# Designing a minibinder against a DUF2383 domain-containing protein

The target is a DUF2383 domain-containing protein from Alphaproteobacteria.

Target sequence: MSNQSYTPDTAAADALETLHDRTVDVLAGFDTMVEKAEPEFLPLARRFQELHRRQSSEIAALLSVAGRSPGDDGTFMSTVNRAVVSLRAIFDKIDEDVIQQIESGEQNVIDAFDEAIAQPQPPEVATKLSELRQELVRLLEEARAATS

Starting binder sequence: KKVSKEKLSELLEELFDDLDELGEEAEGGEADVDEVEDILLKFFESLIKEFNIDDDDDVMSAFLDKFMENPNYKDQFDDFVDAIDDELNR

A model of the two together, with the target as the first chain:
């Protein structure tokens, strides 16, 4: 069953799908991080987890309006990211350094936002994508300022 | 001892082939985290044995850190190989 939607440019819709995939993949890493982080870093990990949960849901809604189905699950990369974080916790504690490594990986999500915004999106979609991107950039800036 | 970049690339290709096979079987993201962990641990055993690594915890942590920096490993394979090679040959 489909909702009423517009007829999207194919590249624009593909970029939304990629953005959704990247967001879900990063969220899986933060889900595991929230389970395993040292107490002093848990609030930071939760902020990223909560942001990406909301943003993945909002991007899925944009995909539905564009006549696309969001992926049923995260990609296989979500499972790989969970495994990597889980193994990392075995060899060393999850602390500021590990969180900074995952934050550095957020550039892939920002790049996917930029690609989607560069495509011919409806104005309301482009505005929403820009708002979501800005929220992520602000959180990254806050995280870097707080971890000195 | 120094790690051959060509040998490292061969081991990483085998790792990623194993991951790709698992991902194809699991279409839709249904693979178990434990199955991915087993593949990664097999890779670490091969790496340690091939290069007689004494301080295996440092090498494994460095590999996992680089993996976390590059969460889409297929798109950045050459950069990933270079980063690990640099770490192993410090």
């Amino acid at each position: 069953m489909s909702n009423q939607s517009y007829t999207p440019d194919t590249a624009a819709a593909d970029a939304l799908e990629t953005l959704h995939d990247r967001t879900v993949d990063v969220l899986a890493g933060f889900d595991t991080m929230v389970e395993k982080a040292e107490p002093e870093f848990l609030p930071l990990a939760r902020r990223f987890q909560e942001l990406h949960r909301r943003q993945s849901s909002e991007i899925a809604a944009l995909l539905s309006v564009a006549g696309r189905s969001p992926g049923d699950d995260g990609t296989f990369m979500s499972t790989v990211n969970r495994a990597v974080v889980s193994l990392r916790a075995i060899f060393d504690k999850i602390d500021e350094d590990v969180i900074q490594q995952i934050e550095s990986g957020e550039q892939n999500v920002i790049d996917a936002f930029d690609e989607a915004i560069a495509q011919p999106q409806p104005p309301e979609v482009a505005t929403k994508l820009s708002e979501l991107r800005q929220e992520l950039v602000r959180l990254l800036e806050e995280a870097r300022a707080a971890t000195s | 001892k120094k790690v051959s970049k060509e040998k490292l690339s061969e081991l990483l290709e085998e790792l990623f082939d194993d991951l790709d096979e698992l991902g194809e079987e699991a279409e839709g993201g249904e693979a178990d985290v434990d199955e991915v962990e087993d593949i990664l641990l097999k890779f670490f055993e091969s790496l340690i044995k091939e290069f007689n690594i004494d301080d295996d915890d440092d090498v494994m942590s460095a590999f996992l850190d680089k993996f976390m920096e590059n969460p889409n490993y297929k798109d950045q394979f050459d950069d990933f190989v270079d980063a690990i090679d640099d770490e192993l040959n410090r």

The structures we discuss are computed, and every effect comes from a model's assessment of the interface, not from a measurement.

1. We begin with two substitutions in the binder, S to T at position 61 in helix 3 and N to A at position 70 in a loop. The modelled interaction gets much stronger. S61 only grazes the target's R88, F91 and D92, whereas threonine, with its extra methyl group, settles against R88. Position 70 has no steady partner before or after. Elsewhere, binder F44 gains contact with target F91, while binder L19 and M68 lose touch with target F76 and R88, respectively. Better packing at 61 is a plausible cause, but we cannot separate the two substitutions. Both go forward, and this variant becomes the current lead.

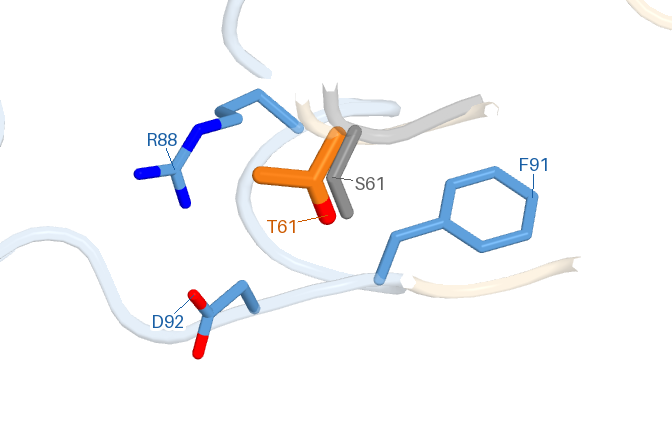
S to T at binder position 61 near target R88, F91 and D92, with the old side chain in gray, the new one in orange and target residues in blue. Dashes in these pictures mark polar contacts in a single prediction; the text counts only contacts that most of the models share.

2. Next come A to M at position 31 and E to V at position 69, both in binder loops. The predicted effect is strongly negative. Methionine keeps alanine's contact with target F76 and adds T79. Valine leaves the glutamate's partners, target Q101 and S104, for V26, I102 and G105. These nonpolar contacts look reasonable and do not explain the result, although binder F44 does lose target F91. Either substitution could be responsible, and we keep neither.

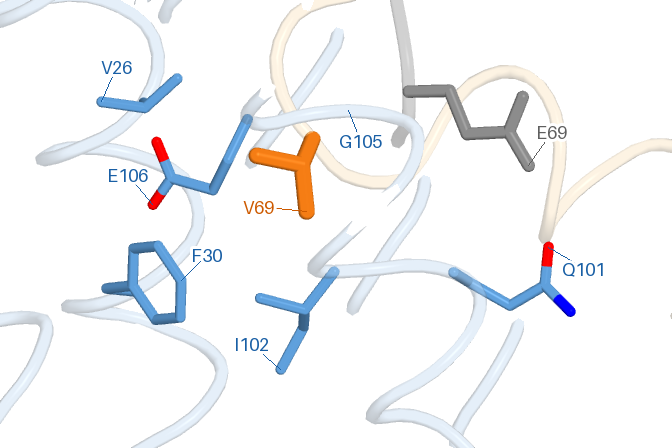
E to V at binder position 69, with the old binder laid onto the new pose, among target residues including V26, Q101, I102 and G105.

3. In binder helix 2, we change V to Y at position 33 and E to W at position 37. The modelled interface deteriorates sharply. Tyrosine retains target R82 and A83, adds T79 and forms a hydrogen bond to S86. Tryptophan keeps L87 and trades A83 for S86 and I90. Further along the helix, binder F44 loses target F91. Two bulky rings may keep this helix from seating properly, a reminder that added contacts need not mean a better fit. The current lead stands.

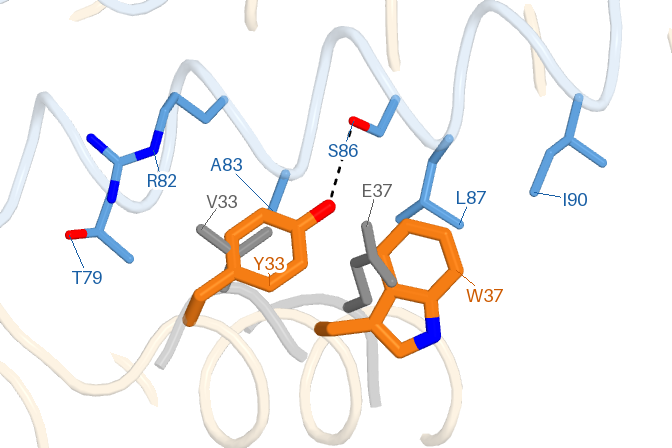
V to Y at binder position 33 and E to W at position 37, beside target T79, R82, A83, S86, L87 and I90.

4. This variant combines A to R at loop position 31 with L to A at position 41 in helix 2. Together they are predicted to impair binding severely. Binder A31 rests on target F76 and binder L41 on target L87, and neither replacement finds a steady partner. Binder F44 again comes away from target F91. A long, charged arginine may suit the aromatic surface poorly, and alanine is probably too short to reach L87. We cannot apportion the loss, and both are dropped.

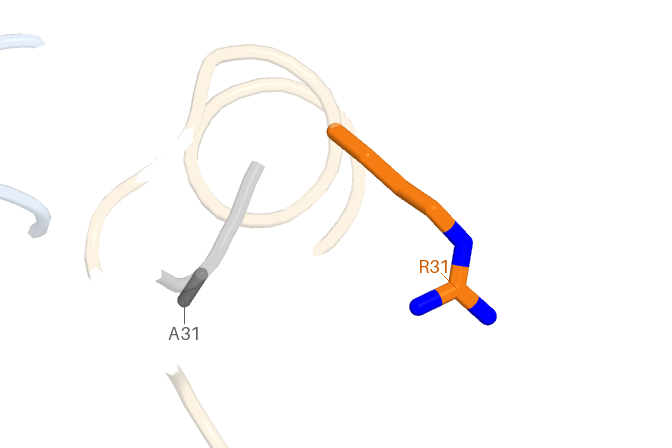
A to R at binder position 31, with the old binder laid onto the new pose and no target residue close enough to be drawn.

5. Now we make a single substitution in helix 1, G to E at position 23. It is predicted to be tolerated, with essentially no change. Glycine hardly reaches target F76, while glutamate lies against the ring, presumably through the nonpolar part of its side chain. That extra contact brings no clear benefit, so the current lead keeps its glycine.

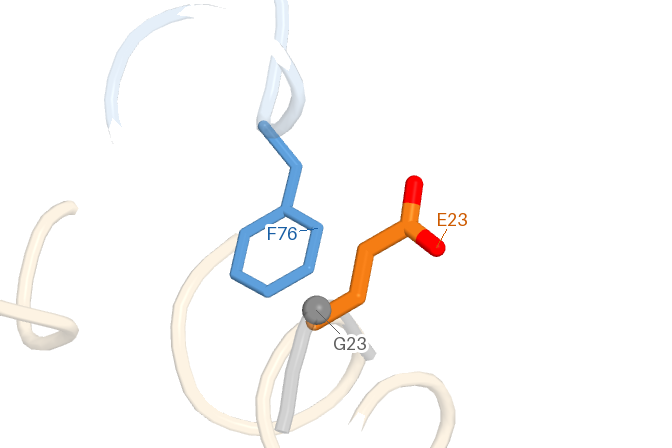
G to E at binder position 23, next to target F76.

6. We turn to V to A at position 36 in helix 2, with P to Q at loop position 71. The modelled interaction becomes much weaker. Binder V36 nestles among target F76, V80 and A83, but alanine only brushes T79 and A83. Glutamine keeps proline's contact with target N108 and adds V26. Lost hydrophobic packing at 36 is a reasonable suspect, though removing proline may also loosen the loop. Neither substitution is retained.

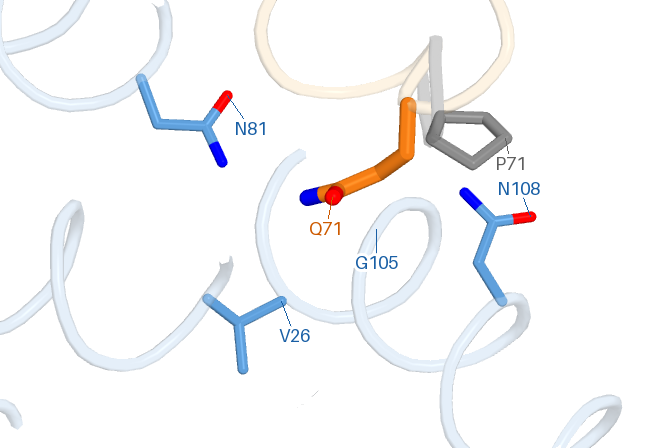
P to Q at binder position 71, near target V26, N81, G105 and N108.

7. Here the only substitution is E to K at position 37 in helix 2. It is predicted to be advantageous. Lysine preserves the glutamate's contacts with target A83 and L87 and makes a hydrogen bond to S86, while binder V33 picks up target T79. Its long, flexible chain can lie along a nonpolar surface and still offer a polar tip. The hydrogen bond may not be the whole explanation, since glutamate makes one to S86 in the starting design. K37 joins the current lead.

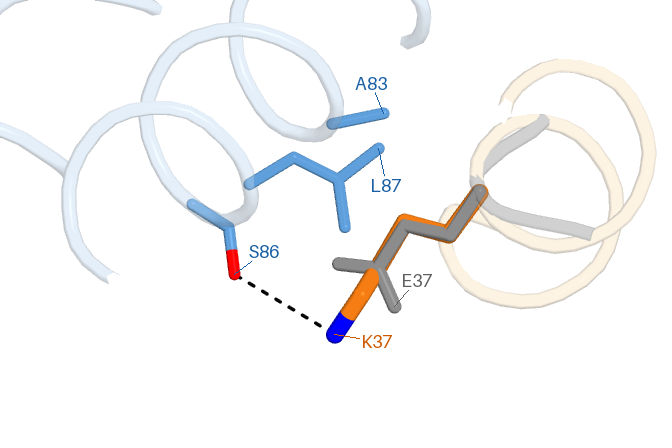
E to K at binder position 37, beside target A83, S86 and L87.

8. We now pair G to E at position 23 in helix 1 with E to F at loop position 69. The modelled interface improves. E23 again meets target F76. Phenylalanine leaves target Q101 and S104 and fits into a largely nonpolar pocket formed by V26, G29, F30, M33, N81, I102 and G105. Its backbone keeps a hydrogen bond to target N108 and adds one to N81, although binder K37 loses its bond to target S86. Since E23 alone was neutral in variant 5, F69 is the likelier source of the gain. The ring presumably fills space that the valine of variant 2 could not, though that variant also altered position 31. Both substitutions enter the current lead.

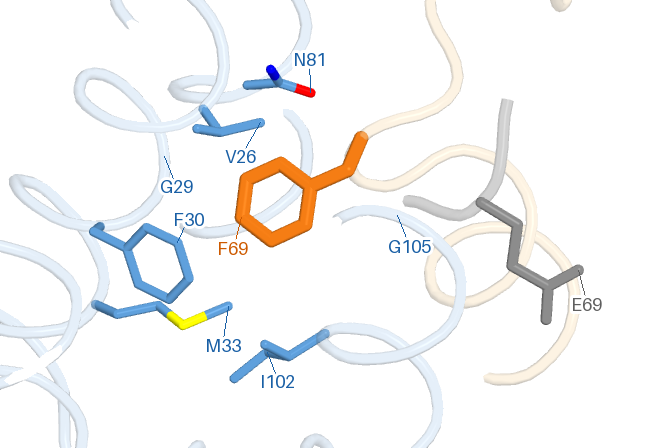
E to F at binder position 69, with the old binder laid onto the new pose, among target V26, G29, F30, M33, N81, I102 and G105.

9. The next variant has D to S at position 20 in helix 1 and F to Y at position 44 in helix 2. The predicted effect is neutral. Position 20 has no lasting contact with the target in either form, and tyrosine lies against target F91 as phenylalanine does. Binder M68 swaps target M33 for Q101, and binder F67 loses target V80, with no evident net consequence. We stay with the current lead.

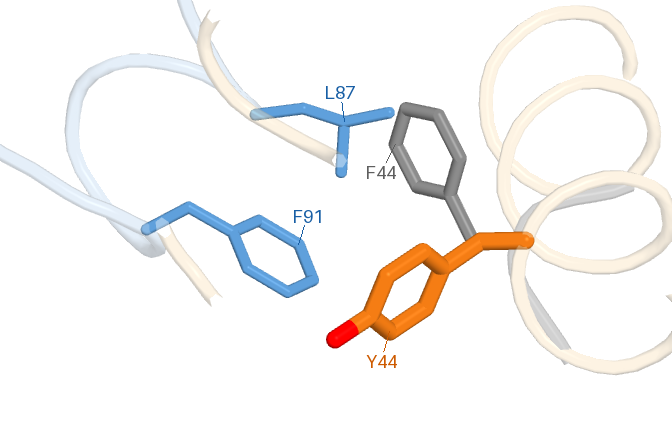
F to Y at binder position 44, near target L87 and F91.

10. In a binder loop, we substitute D to S at position 57. The modelled interaction is about as strong as before. Neither side chain holds a steady contact with the target, so this negative charge appears to matter little to the interface. The substitution is not carried forward.

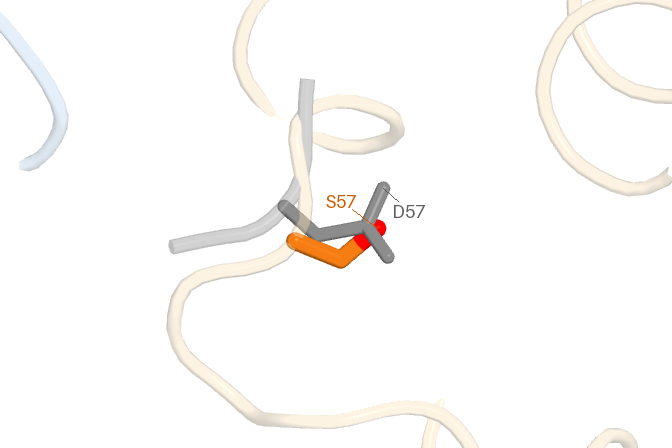
D to S at binder position 57, with no target residue close enough to be drawn.

11. Consider E to D at position 23 in helix 1 together with L to Y at position 64 in helix 3. This pair is predicted to be highly damaging. Aspartate still touches target F76. Tyrosine keeps target V84 and R88 but exchanges L87 for Q101. Around it, binder T61 and D65 both lose target R88, and the D65 salt bridge goes too, despite a new hydrogen bond from D65 to target Q101. Position 23 accepts both glycine and glutamate, so we suspect that the larger ring at 64 disturbs the arrangement around R88, though it is not tested alone. We discard both.

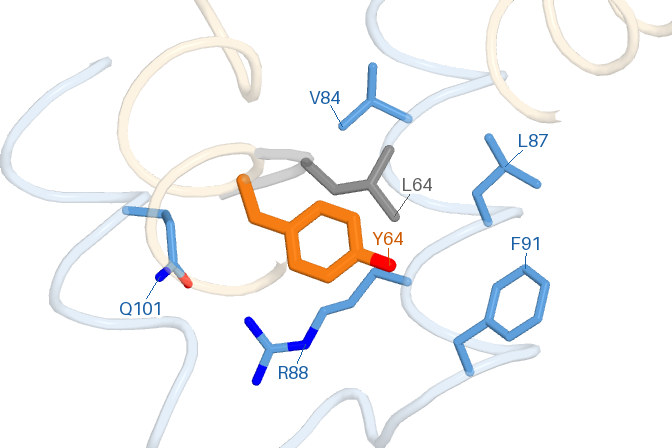
L to Y at binder position 64, among target V84, L87, R88, F91 and Q101.

12. Now we take F to Y at position 44 in helix 2 by itself. The modelled interface is effectively unchanged. The ring still meets target F91, and binder F67 and M68 shift as they do in variant 9. The added hydroxyl seems to be accommodated without contributing anything, so F44 stays.

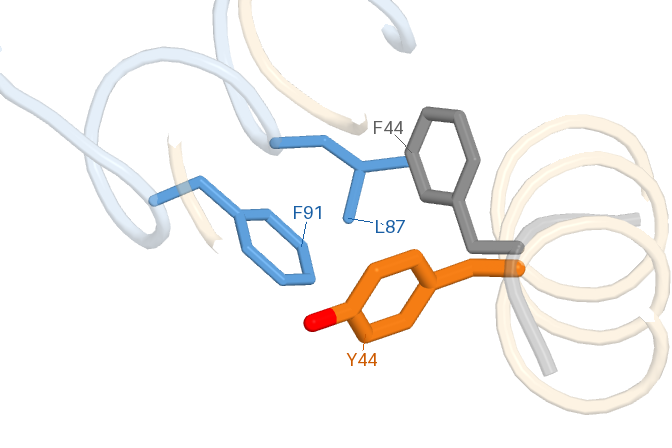
F to Y at binder position 44 as a single substitution, with target L87 and F91.

13. We repeat F to Y at position 44 and add Y to L at position 73 in helix 4. The predicted effect is negative. Leucine still touches target M77, as binder Y73 does, but Y44 no longer holds target F91, and binder F67 loses both V80 and V84 on the target. Because Y44 alone is neutral, the loss points to L73, or to its combination with Y44. The larger aromatic side chain at 73 may help support the neighbouring packing. The current lead is kept.

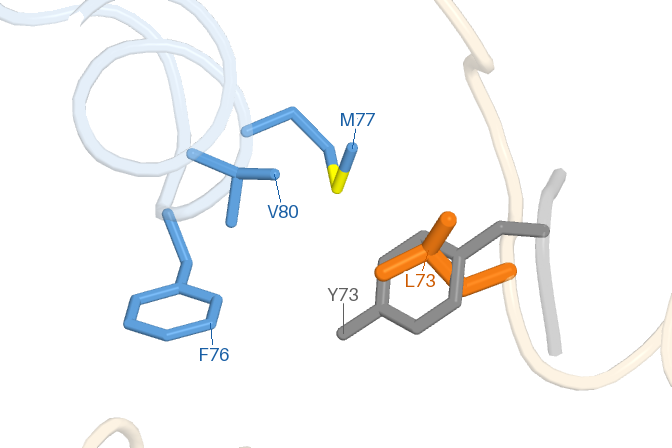
Y to L at binder position 73, near target F76, M77 and V80.

14. Back in helix 2, we change L to F at position 41. The model predicts that this is tolerated, with no real gain. Phenylalanine maintains the contact with target L87 and extends to F91, while binder V36 loses target V80 and binder K37 loses target S86. There seems to be room for a larger hydrophobic group, but gains and losses may cancel. L41 remains.

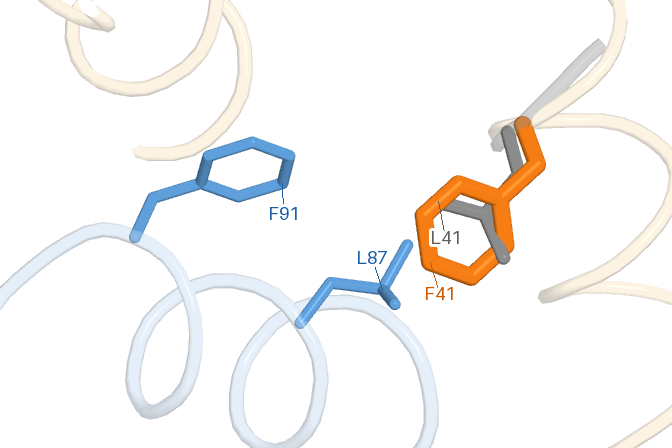
L to F at binder position 41, beside target L87 and F91.

15. This variant carries L to F at position 22 in helix 1 and E to Q at loop position 30. The modelled interaction holds steady. Phenylalanine sits against target F76 just as leucine does. Binder E30 lies close to target D73, a pairing of like charges, and neutral glutamine makes only glancing contact there. We might expect relief of that repulsion to help, but the pair shows no benefit, and neither is adopted.

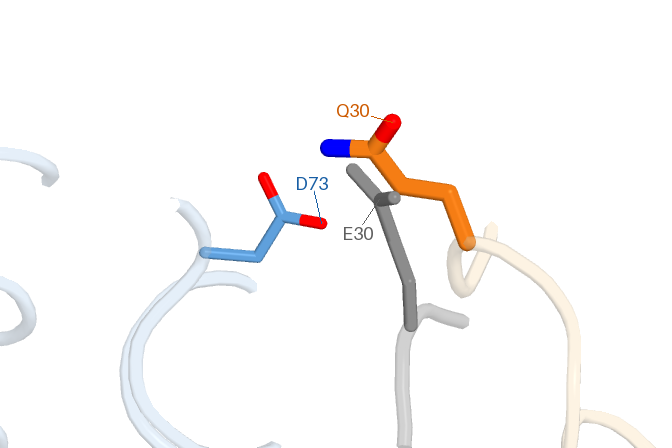
E to Q at binder position 30, next to target D73.

16. We try G to L at loop position 29 with L to R at position 40 in helix 2. The combination is predicted to impair binding greatly. The model cannot place this binder on the target with confidence, so we have no new contacts to interpret. In the current lead, binder G29 has no steady partner and binder L40 rests on target L87. Putting a charge into that hydrophobic contact is a plausible cause, but replacing glycine could also strain the loop. Both are set aside.

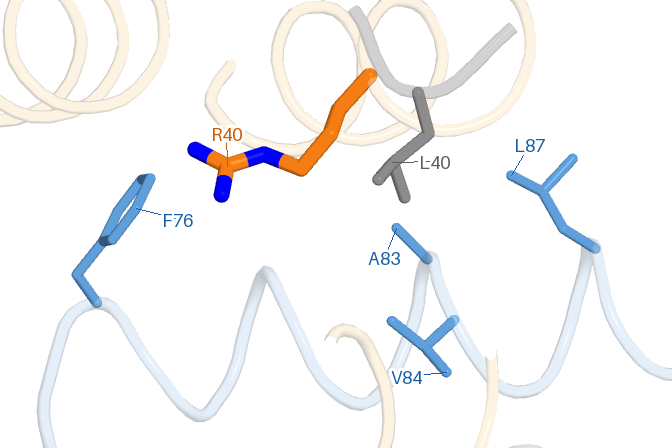
L to R at binder position 40, with the variant laid onto the earlier design's pose, near target F76, A83, V84 and L87.

17. Within helix 2, we make V to Y at position 36 and L to I at position 41. The modelled interface deteriorates markedly. Tyrosine keeps target F76, V80 and A83 and adds T79, and isoleucine still meets L87. Farther away, binder L19 loses target F76, binder M68 loses target V84, and the backbone hydrogen bond from binder F69 to target N108 disappears. An oversized residue at 36 may shift the whole binder. With variant 6, this suggests a site sized for valine, though both variants carry a second substitution. We keep the current lead.

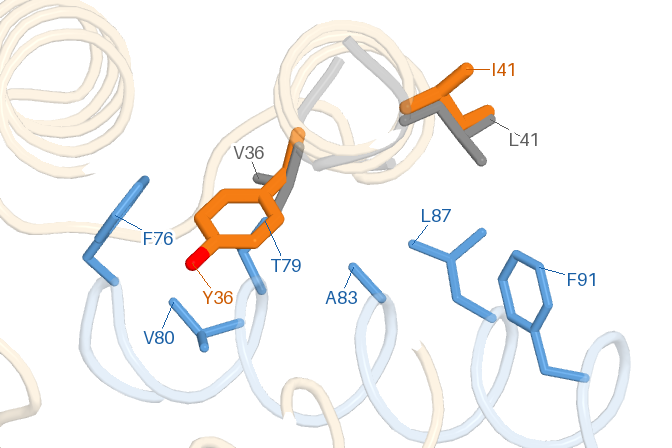
V to Y at binder position 36 and L to I at position 41, facing target F76, T79, V80, A83, L87 and F91.

The best design overall is variant 8, which has a confidently modelled interface and is predicted to bind much better than the starting design. It carries G to E at position 23, E to K at 37, S to T at 61, E to F at 69 and N to A at 70.

Final binder sequence: KKVSKEKLSELLEELFDDLDELEEEAEGGEADVDEVKDILLKFFESLIKEFNIDDDDDVMTAFLDKFMFAPNYKDQFDDFVDAIDDELNR

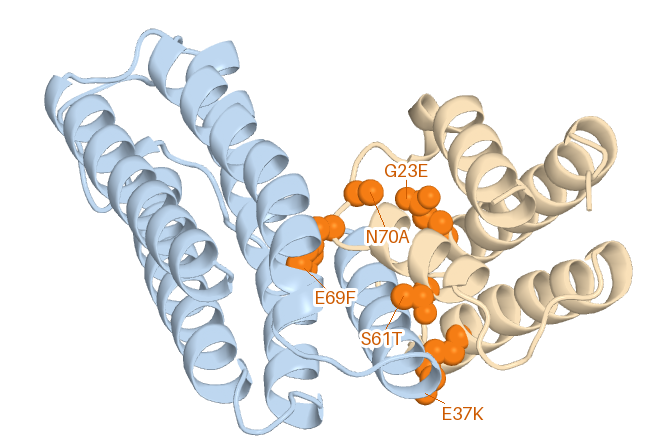
The final complex, with the target in pale blue, the binder in pale orange and the side chains that differ from the start as orange spheres.

So what does this target want from a binder? The predictions favor close hydrophobic packing along the target helix that runs from F76 to F91. Binder L19, L22 and A31 gather around target F76, V36 fits against F76, V80 and A83, and L40 and L41 cover L87. Target V84 is met by binder L64, F67 and M68, target F91 by binder F44 and M60, and target M77 by binder Y73, where the aromatic ring appears preferable to leucine.

Beyond that core, the predictions favor phenylalanine at binder position 69, reaching the pocket around target V26, F30 and I102 while its backbone bonds to N81 and N108. They favor lysine over glutamate at binder position 37. They also favor an intact arrangement around target R88, with binder T61 against it and D65 forming a salt bridge, although T61 is only tested together with A70. The substitutions tried at binder positions 20, 22, 23, 30, 44 and 57 can be accommodated with little predicted change, as can phenylalanine at 41.

The predictions disfavor variants with bulky rings at binder positions 33, 36, 37 or 64, long side chains at 31, alanine at 36 or 41, or arginine at 40. Each of these warnings comes from a paired substitution, so it is provisional. Overall, the model favors side chains that fit the available space and leave neighbouring contacts intact.